The binder, a nanobody, covers a helix on a phosphopantetheinyl transferase from Gemmatimonas aurantiaca, along with a neighbouring loop that runs into a strand.

Target sequence: MHTLATLPRTLSPGHAHLYIVVIADWLPVALDVLQATISAEEQTRMRRFRQHADQERFLVAHGTLRLLLGRHLDREPVRLAFRTGARGKPWIATDTIGDAITEPPLHFNLAHAGGVVVIGIAERPLGVDVEMVPATTTAPDPGPAFDLTQQWVRHEALQKATGLGLGAEILEPQTLDATEASPPLRVVDISLASNLDPARPEQTYAASVAMDASLTTVCTFRLVALSHHP

Starting nanobody: QVQLVESGGGLVQAGGTLKLSCAASGSISSIYFEAWYRQAPGKQRELVASIFENGRTIYADSVKGRFTISKDNAENTLYLRMNSLKPEDTAVYYCKAIVQYGDTYRAYWGQGTQVTVSS

Structure prediction before any mutation:
Amino acid sequence: MHTLATLPRTLSPGHAHLYIVVIADWLPVALDVLQATISAEEQTRMRRFRQHADQERFLVAHGTLRLLLGRHLDREPVRLAFRTGARGKPWIATDTIGDAITEPPLHFNLAHAGGVVVIGIAERPLGVDVEMVPATTTAPDPGPAFDLTQQWVRHEALQKATGLGLGAEILEPQTLDATEASPPLRVVDISLASNLDPARPEQTYAASVAMDASLTTVCTFRLVALSHHP
Amino acid sequence: QVQLVESGGGLVQAGGTLKLSCAASGSISSIYFEAWYRQAPGKQRELVASIFENGRTIYADSVKGRFTISKDNAENTLYLRMNSLKPEDTAVYYCKAIVQYGDTYRAYWGQGTQVTVSS
């Protein structure tokens, strides 16, 4: 388990960092910090959810994302500006000279299922996905629910990873190099503990990261809030 | 290594129907994922419909019930049947494929076909 204080300060070249965030680890001790971390627009979006659990997931997911990105970029989390890519995938506006769209220094992607959030951060394109594995009542064949869920998660991770490089390419659709344009991608399945979320002690998860094949290493961290207990 | 060529676009009146095709050629190993995207002038490219190798489909909310994605594996061709077309469907339509080569994947895009829906 890691706190923000104990995390590595920088991304090593060729590494992707995956952060596992359990909502139950954060809400009891970090609500005020998370609320102060998300933007006014995000607070408005959060209030639109009818279910309290959806509001909590949104707060933890976006709050921890901002804390992590702010750390990596050496910027105040609340002041990070996000832009939407061609597939609706968010990315950070990092142009310090003006409003011009530039390639970001970091790539990130976020997914959640139940009480679990997965955040991927790297210097090359990536996508992450996580899903709750449905309970099975009968299975004459081994593990079909997990295998189907894992396959779905790989699809979603790949789809998310391929959206990162398309903003400028979409605006210039006549480049023939774009028809070969994706770099090679690698998919890595991520093992998540079955007891990860105390609110769902028997729930299993399938997770994957898809990433630029130049990324050779996936480093996984379970990120916890600072304790409020003296 | 893979080329995607869209066809079937054109000018149609609102309420009309079009069928788009995307022919795939080249070194086609294993098609993992296929989709249609569209981009209206001054807007970002958006997902319209997708189909996975297991046959599952996903549609954008704006096209559900009007558009149908399908494929012909024998012809390596992806289709989008568009019914009840609206002026807001006006865009360049692009096909996308993710192809698996051993342990890696590559994404390919077509050059697009124009769809214009007049009122």
């Amino acid at each position: 388990m890691h706190t923000l204080a104990t995390l590595p300060r920088t991304l090593s070249p060729g590494h992707a960092h995956l952060y596992i965030v359990v909502i139950a680890d954060w809400l009891p001790v970090a609500l005020d910090v998370l609320q102060a971390t998300i933007s006014a627009e995000e607070q408005t979006r959060m209030r639109r959810f009818r279910q309290h659990a959806d509001q909590e997931r949104f707060l933890v997911a976006h709050g921890t994302l901002r804390l992590l990105l702010g750390r990596h970029l050496d910027r105040e989390p609340v002041r990070l500006a996000f832009r939407t890519g061609a597939r609706g995938k968010p990315w950070i506006a990092t142009d310090t000279i003006g409003d011009a769209i530039t390639e970001p220094p970091l790539h990130f992607n976020l997914a959640h299922a139940g009480g679990v959030v997965v955040i991927g951060i790297a210097e090359r394109p990536l996508g992450v996905d996580v899903e709750m594995v449905p309970a099975t009542t009968t299975a004459p064949d081994p593990g079909p629910a997990f295998d189907l869920t894992q396959q779905w998660v790989r699809h979603e991770a790949l789809q998310k990873a391929t959206g990162l490089g398309l903003g400028a390419e979409i605006l210039e659709p006549q480049t023939l190099d774009a028809t070969e344009a994706s770099p090679p991608l690698r998919v890595v399945d991520i093992s998540l503990a079955s007891n990860l979320d105390p609110a769902r002690p028997e729930q299993t998860y399938a997770a994957s990261v898809a990433m630029d094949a130049s990324l050779t290493t996936v480093c996984t961290f379970r990120l916890v809030a600072l304790s409020h207990h003296p | 290594q893979v080329q995607l060529v869209e066809s079937g676009g054109g000018l149609v009146q609102a309420g009309g129907t079009l069928k788009l095709s995307c022919a795939a050629s080249g070194s086609i190993s294993s098609i993992y994922f296929e989709a249609w995207y569209r981009q209206a002038p001054g807007k970002q490219r958006e997902l319209v419909a997708s189909i996975f190798e297991n046959g599952r489909t996903i549609y954008a909310d704006s096209v559900k019930g009007r558009f149908t994605i399908s494929k012909d594996n024998a012809e390596n061709t992806l289709y989008l049947r568009m019914n009840s077309l609206k002026p807001e469907d006006t865009a360049v339509y692009y096909c996308k494929a993710i192809v698996q080569y051993g342990d890696t994947y590559r994404a390919y895009w077509g050059q697009g076909t124009q769809v214009t829906v007049s009122s």

All structures here are computed, and each change in binding reflects how a structure prediction model rates that variant's interface, not a measurement. Numbering runs sequentially along each chain rather than by an antibody scheme, and every residue mentioned above 119 belongs to the target.

At the start, Y32 and F33 of CDR1 and F52, E53 and I58 of CDR2 meet the helix between Q151 and Q159. CDR3 bridges the helix and the stretch from S182 to V187, where Y105 and A107 form backbone hydrogen bonds. Each candidate is compared with the parent sequence, the best design up to that point.

## Candidate 1: R106L

With R106L in CDR3, computed binding goes down. The arginine lies against target P184, whereas the leucine variant cannot be placed with confidence. Leucine could in principle cover a proline, so the loss may reflect a need for a longer or more polar side chain.

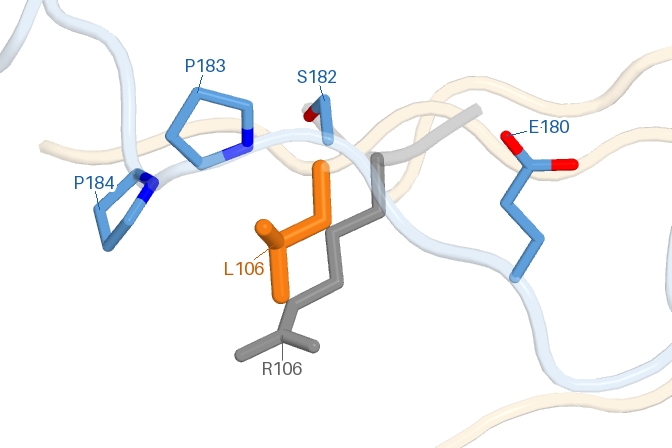
R106L beside target S182, P183 and P184, with the old side chain gray, the new one orange and target residues blue. Dashes in these pictures mark polar contacts in a single prediction; the text follows the consensus of the predictions, so the two can differ.

## Candidate 2: T104V

T104V, also in CDR3, scores level with the parent sequence. Threonine only grazes target L185. Valine, which swaps the hydroxyl for a methyl, brushes P184, L185, R186 and A213 without settling against them. The mutation is not kept.

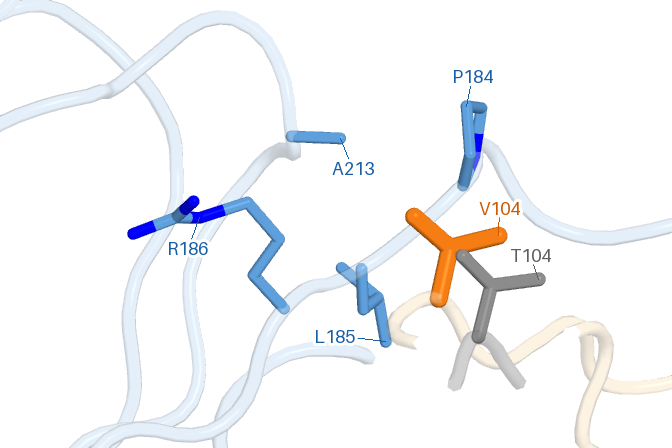
T104V with target P184, L185, R186 and A213.

## Candidate 3: A107E

The predicted effect of A107E in CDR3 is neutral. Glutamate preserves alanine's backbone hydrogen bonds to target S182 and reaches T162, touching it and forming a hydrogen bond. The cost of taking a charge out of water may cancel that gain. Alanine stays.

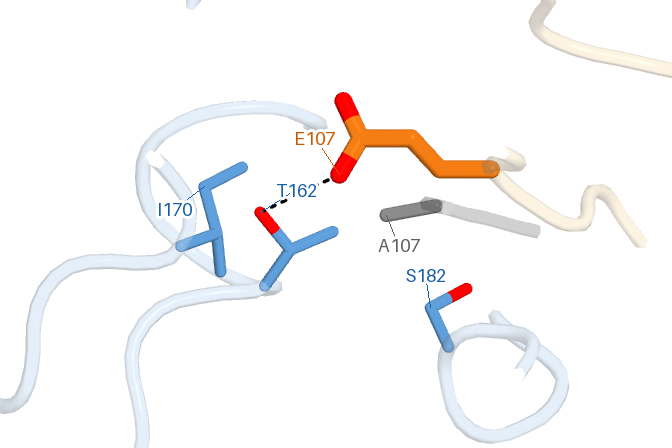
A107E with target T162, I170 and S182.

## Candidate 4: E53Y

E53Y in CDR2 leaves computed binding about where it was. Glutamate's hydrogen bond to target Q151 gives way to a glancing contact from tyrosine, which suggests that this bond contributes little. The parent sequence is unchanged.

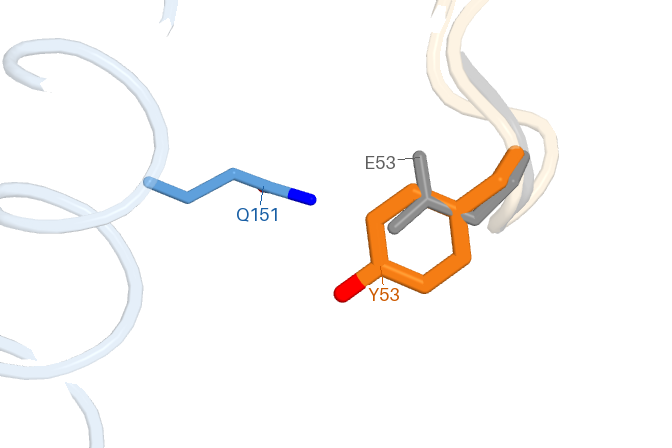
E53Y near target Q151, with the old binder laid onto the new pose.

## Candidate 5: A107P

A107P is predicted to destabilize the complex. Alanine pairs its backbone with target S182, and the proline variant has no reliable placement. Proline lacks an amide hydrogen and restricts the backbone, so it probably breaks a pairing that glutamate could maintain.

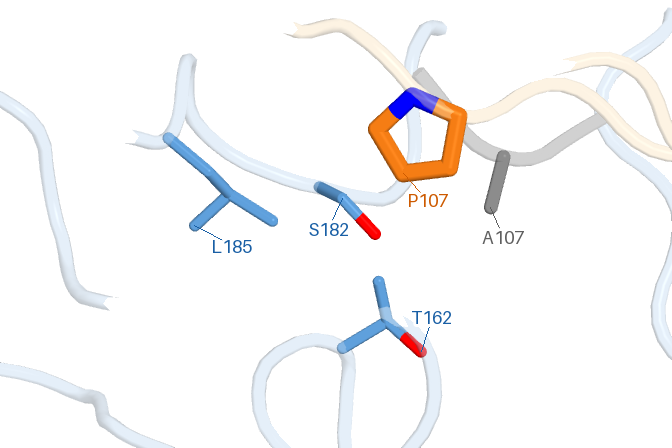
A107P with target T162, S182 and L185.

## Candidate 6: N54D and Y105R

Combining N54D in CDR2 with Y105R in CDR3 gives a candidate that scores below the parent sequence. N54 has only a faint contact with target Q151, while Y105 rests against L158 and V187 and pairs its backbone with L185. The variant's position is uncertain. A charge between those hydrophobic residues is a plausible cause, but the mutations are not separated.

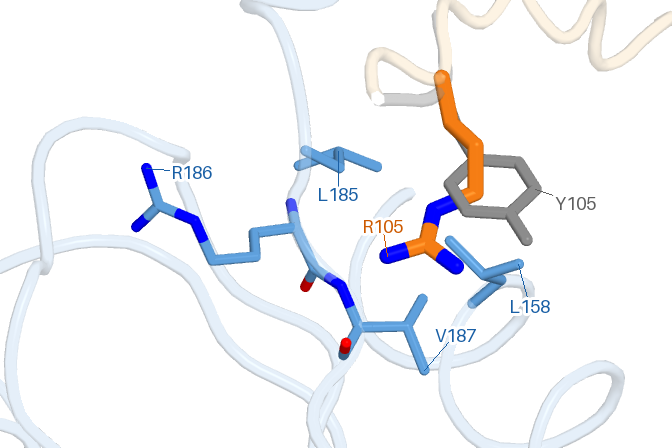
Y105R with target L158, L185, R186 and V187, the variant laid onto the earlier design's pose.

## Candidate 7: I98P

The I98P variant, changed in CDR3, is predicted to bind worse. Isoleucine makes a hydrophobic contact with target L158, and with proline no dependable complex emerges. The mutation may both remove that contact and distort the loop.

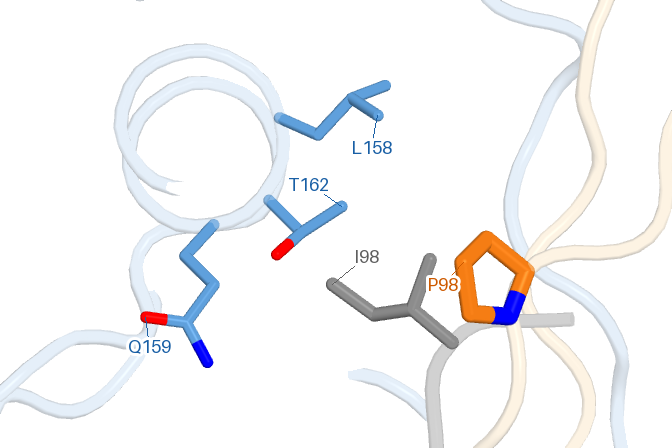
I98P with target L158, Q159 and T162.

## Candidate 8: Y32W and V99T

When Y32W in CDR1 joins V99T in CDR3, computed binding goes up. Tyrosine rests on target L158, and the broader tryptophan ring extends across R154 and H155 as well. Binder R56 also gains hydrogen bonds to Q151 and the L148 backbone. Position 99 has no consistent target contact either way, so tryptophan is the likelier contributor, though this pair cannot establish that. Both mutations enter the parent sequence.

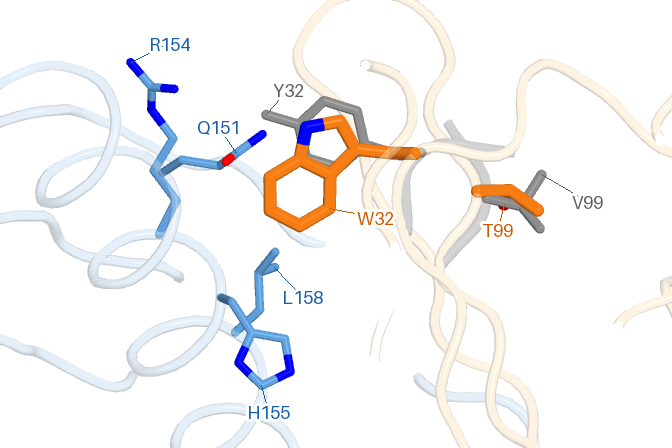
Y32W and V99T with target Q151, R154, H155 and L158, the old binder laid onto the new pose.

## Candidate 9: F33W, R56L and A107R

F33W, R56L and A107R, one in each CDR, together have a negative predicted effect. The binder shifts on the target. W33 meets H155 as phenylalanine does, while L56 gives up arginine's hold on L148 and Q151. R107 keeps the backbone pairing with S182, touches T162 and L185, and hydrogen bonds to the P183 backbone. The lost CDR2 contacts may outweigh these additions, but no single mutation can be blamed.

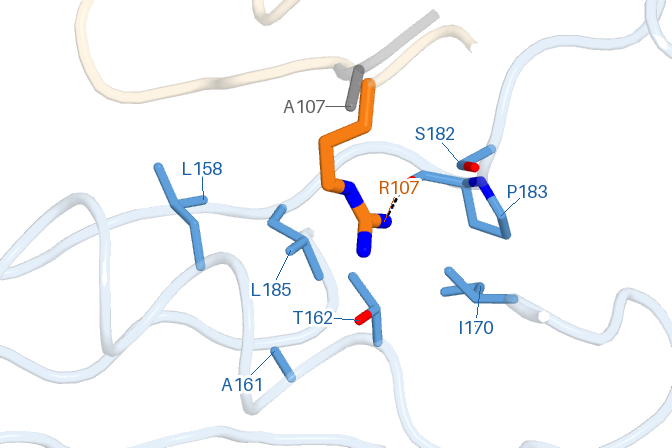
A107R with target L158, T162, S182, P183 and L185.

## Candidate 10: T104Y and A107N

The CDR3 pair T104Y and A107N scores far below the parent sequence. T104 skims target P184 and L185, and A107 bonds to S182, but the variant has no trustworthy pose to compare. Tyrosine may be too bulky, or asparagine may disfavor the extended backbone; the contacts do not decide it.

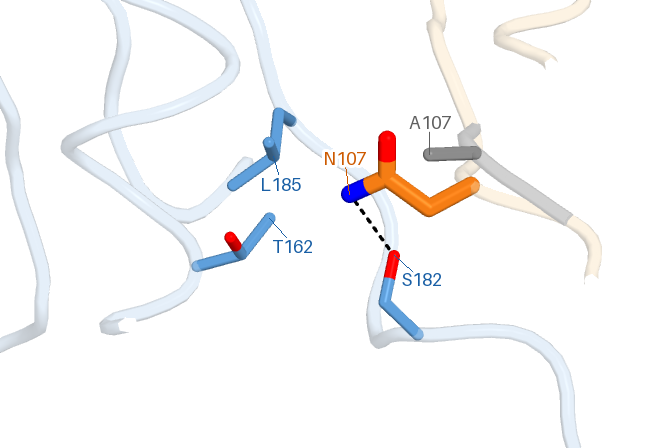
A107N with target T162, S182 and L185.

## Candidate 11: T104I

T104I is predicted to bind much better. In place of threonine's light touch on target P184 and L185, isoleucine sits firmly against R186. Arginine's hydrocarbon stem offers a surface for a nonpolar side chain. Since valine made no difference earlier, isoleucine's extra reach seems to matter beyond the loss of the hydroxyl. This candidate becomes the parent sequence.

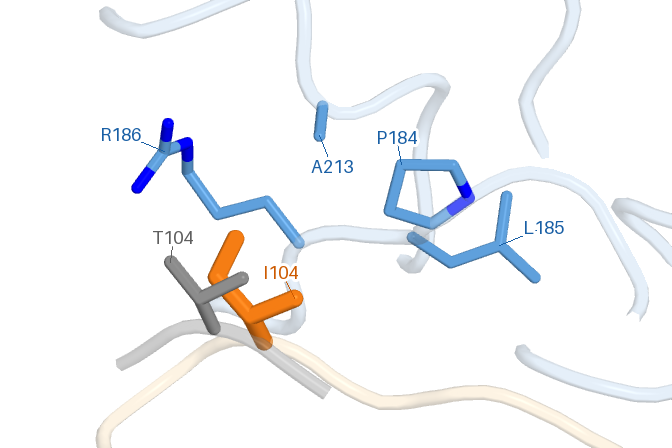
T104I with target P184, L185, R186 and A213.

## Candidate 12: N54L, I104V and Y105V

Computed binding goes down sharply with N54L, I104V and Y105V. L54 trades asparagine's side-chain hydrogen bond to target Q151 for a backbone one and contact with D147, L148 and Q151. V104 lies against P184 instead of R186. V105 retains L158 and the L185 pairing but leaves V187, which binder W32 picks up while losing H155. R56 loses its hydrogen bonds too. The shorter CDR3 side chains plausibly cover the strand less well, though N54L may share responsibility.

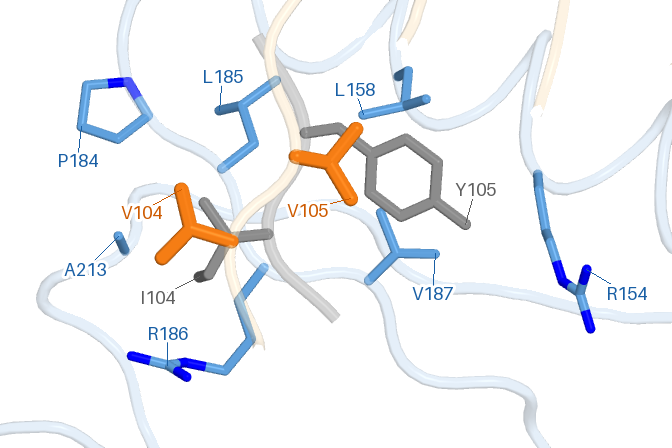
Y105V and I104V with target L158, P184, L185, R186 and V187.

## Candidate 13: F33Y

F33Y in CDR1 is predicted to bind about as well as the parent sequence. The ring still meets target H155, and the new hydroxyl hydrogen bonds to it. That bond may simply replace one to water. Phenylalanine is retained.

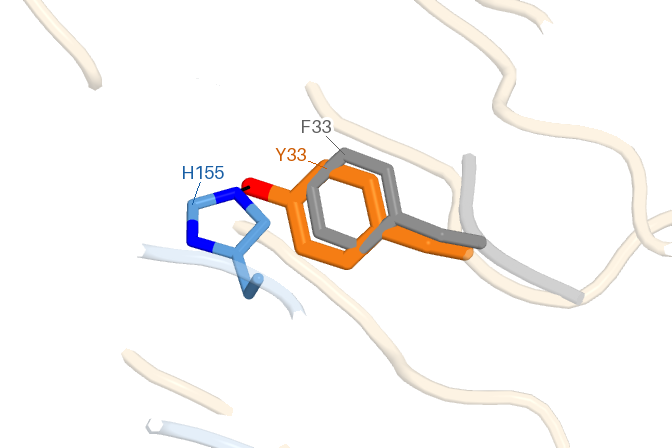
F33Y beside target H155.

## Candidate 14: I58N, R106Q and A107I

I58N in CDR2, with R106Q and A107I in CDR3, is predicted to stabilize the complex. N58 stays against target W152. Q106 keeps the P184 contact, adds P183 and hydrogen bonds to the S182 backbone. I107 preserves the S182 pairing while its side chain meets S182 and L158.

Elsewhere, binder F33 and framework L47 close onto W152, and W32 gains Q151 but loses L158. F52 leaves H155, and N54 loses its bond to Q151. Better coverage of the loop and W152 could explain the gain, which belongs to the mutations as a set. All are carried forward.

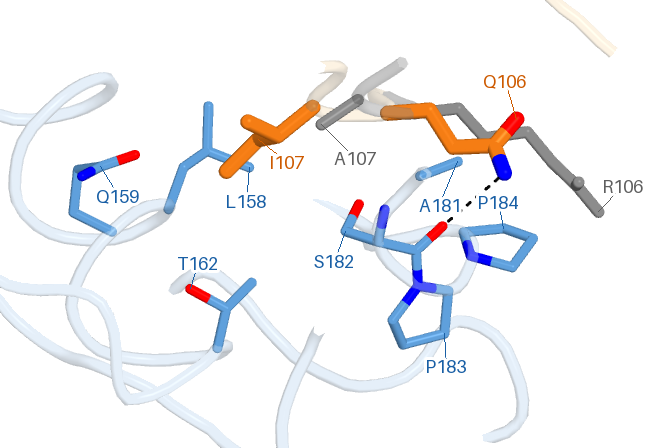
A107I and R106Q with target L158, S182, P183 and P184.

## Candidate 15: F52L

The predicted effect of F52L in CDR2 is strongly negative. Phenylalanine lies against target Q151 and W152, whereas leucine merely brushes L148 and Q151. Binder F33 and N58 also lose W152, and I107 loses its close fit against S182, despite a new backbone bond between W109 and target E180. The aromatic ring appears to organize the cluster around W152.

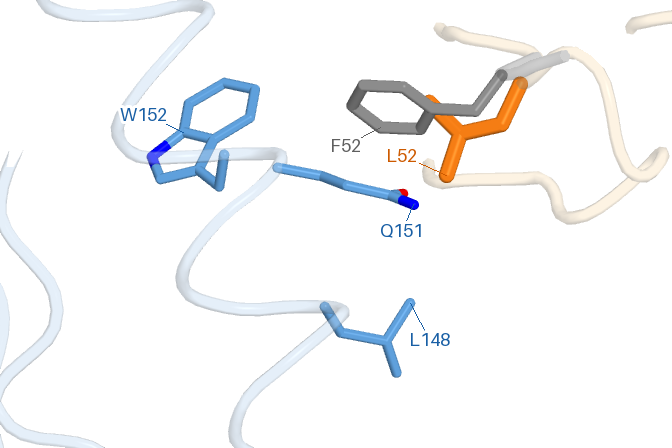
F52L with target L148, Q151 and W152.

## Candidate 16: I107R and Y108Q

I107R with Y108Q, both in CDR3, is predicted to destabilize the complex greatly. R107 keeps the S182 pairing and forms a salt bridge with target E172, but abandons L158. Q108 touches A181 as tyrosine does. Binder W32 moves from Q151 back to L158, while F33 and L47 lose W152. The salt bridge apparently cannot repay the lost hydrophobic contact, although Y108Q may also contribute.

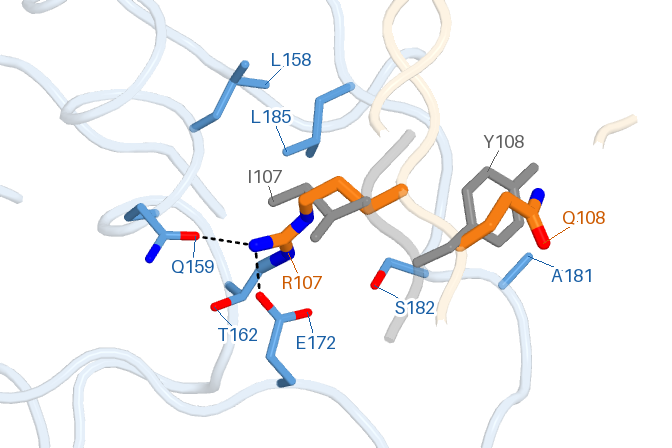
I107R and Y108Q with target L158, E172, A181 and S182.

## Candidate 17: W32Y

W32Y, restoring the starting CDR1 residue, scores below the parent sequence. Tyrosine keeps target Q151 and R154 and adds a hydrogen bond to the Q151 backbone, but misses H155. Binder F33, L47 and N58 all lose W152. This isolated change supports a contribution from tryptophan itself, probably through its larger ring.

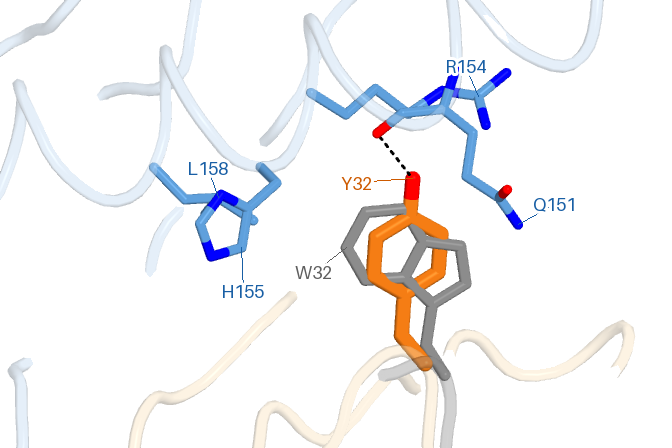
W32Y with target Q151, R154, H155 and L158.

## The final design

Candidate 14 is the best overall, carrying Y32W, I58N, V99T, T104I, R106Q and A107I. It is predicted to bind far better than the starting nanobody, and its modelled interface is confident.

Final sequence: QVQLVESGGGLVQAGGTLKLSCAASGSISSIWFEAWYRQAPGKQRELVASIFENGRTNYADSVKGRFTISKDNAENTLYLRMNSLKPEDTAVYYCKAITQYGDIYQIYWGQGTQVTVSS

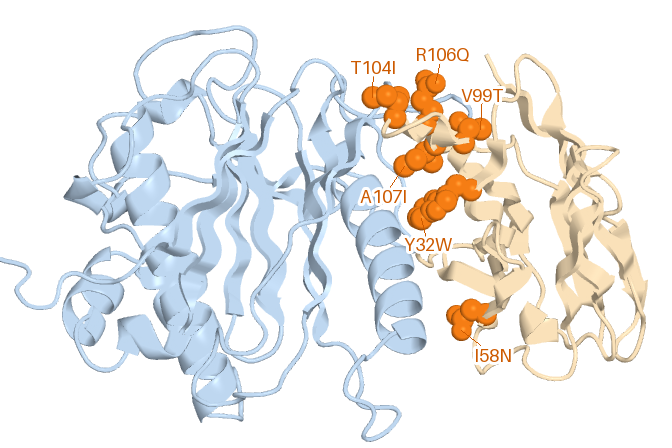
The final complex, with the target pale blue, the binder pale orange and side chains that differ from the start as orange spheres.

## What the target wants

On the helix, the predictions favor broad aromatic contact: tryptophan at binder position 32 across Q151, R154 and H155, and phenylalanine at 52 against Q151 and W152. F33, L47 and N58 complete the cluster around W152, and position 33 also tolerates tyrosine. R56 rests on L148, and K96 hydrogen bonds to H155.

Along the loop and strand, they favor a CDR3 whose backbone pairs with the target: 103 with V187, 105 with L185 and 107 with S182. D103 forms a salt bridge with R186, and isoleucine at 104 lies against that arginine, the clearest gain from a single mutation. I98, Y105 and I107 surround L158 with hydrophobic surface, while polar Q106 meets the loop. Support for N58, Q106 and I107 is joint, and T99 has no demonstrated role.

The predictions argue against proline at 98 or 107, leucine at 52 or 106, and a smaller ring at 32. Replacing Y105 or placing arginine at 107 also fares poorly, though only in combinations. An added hydrogen bond or salt bridge is not enough reason to keep a mutation, particularly when contact with W152 or L158 is lost.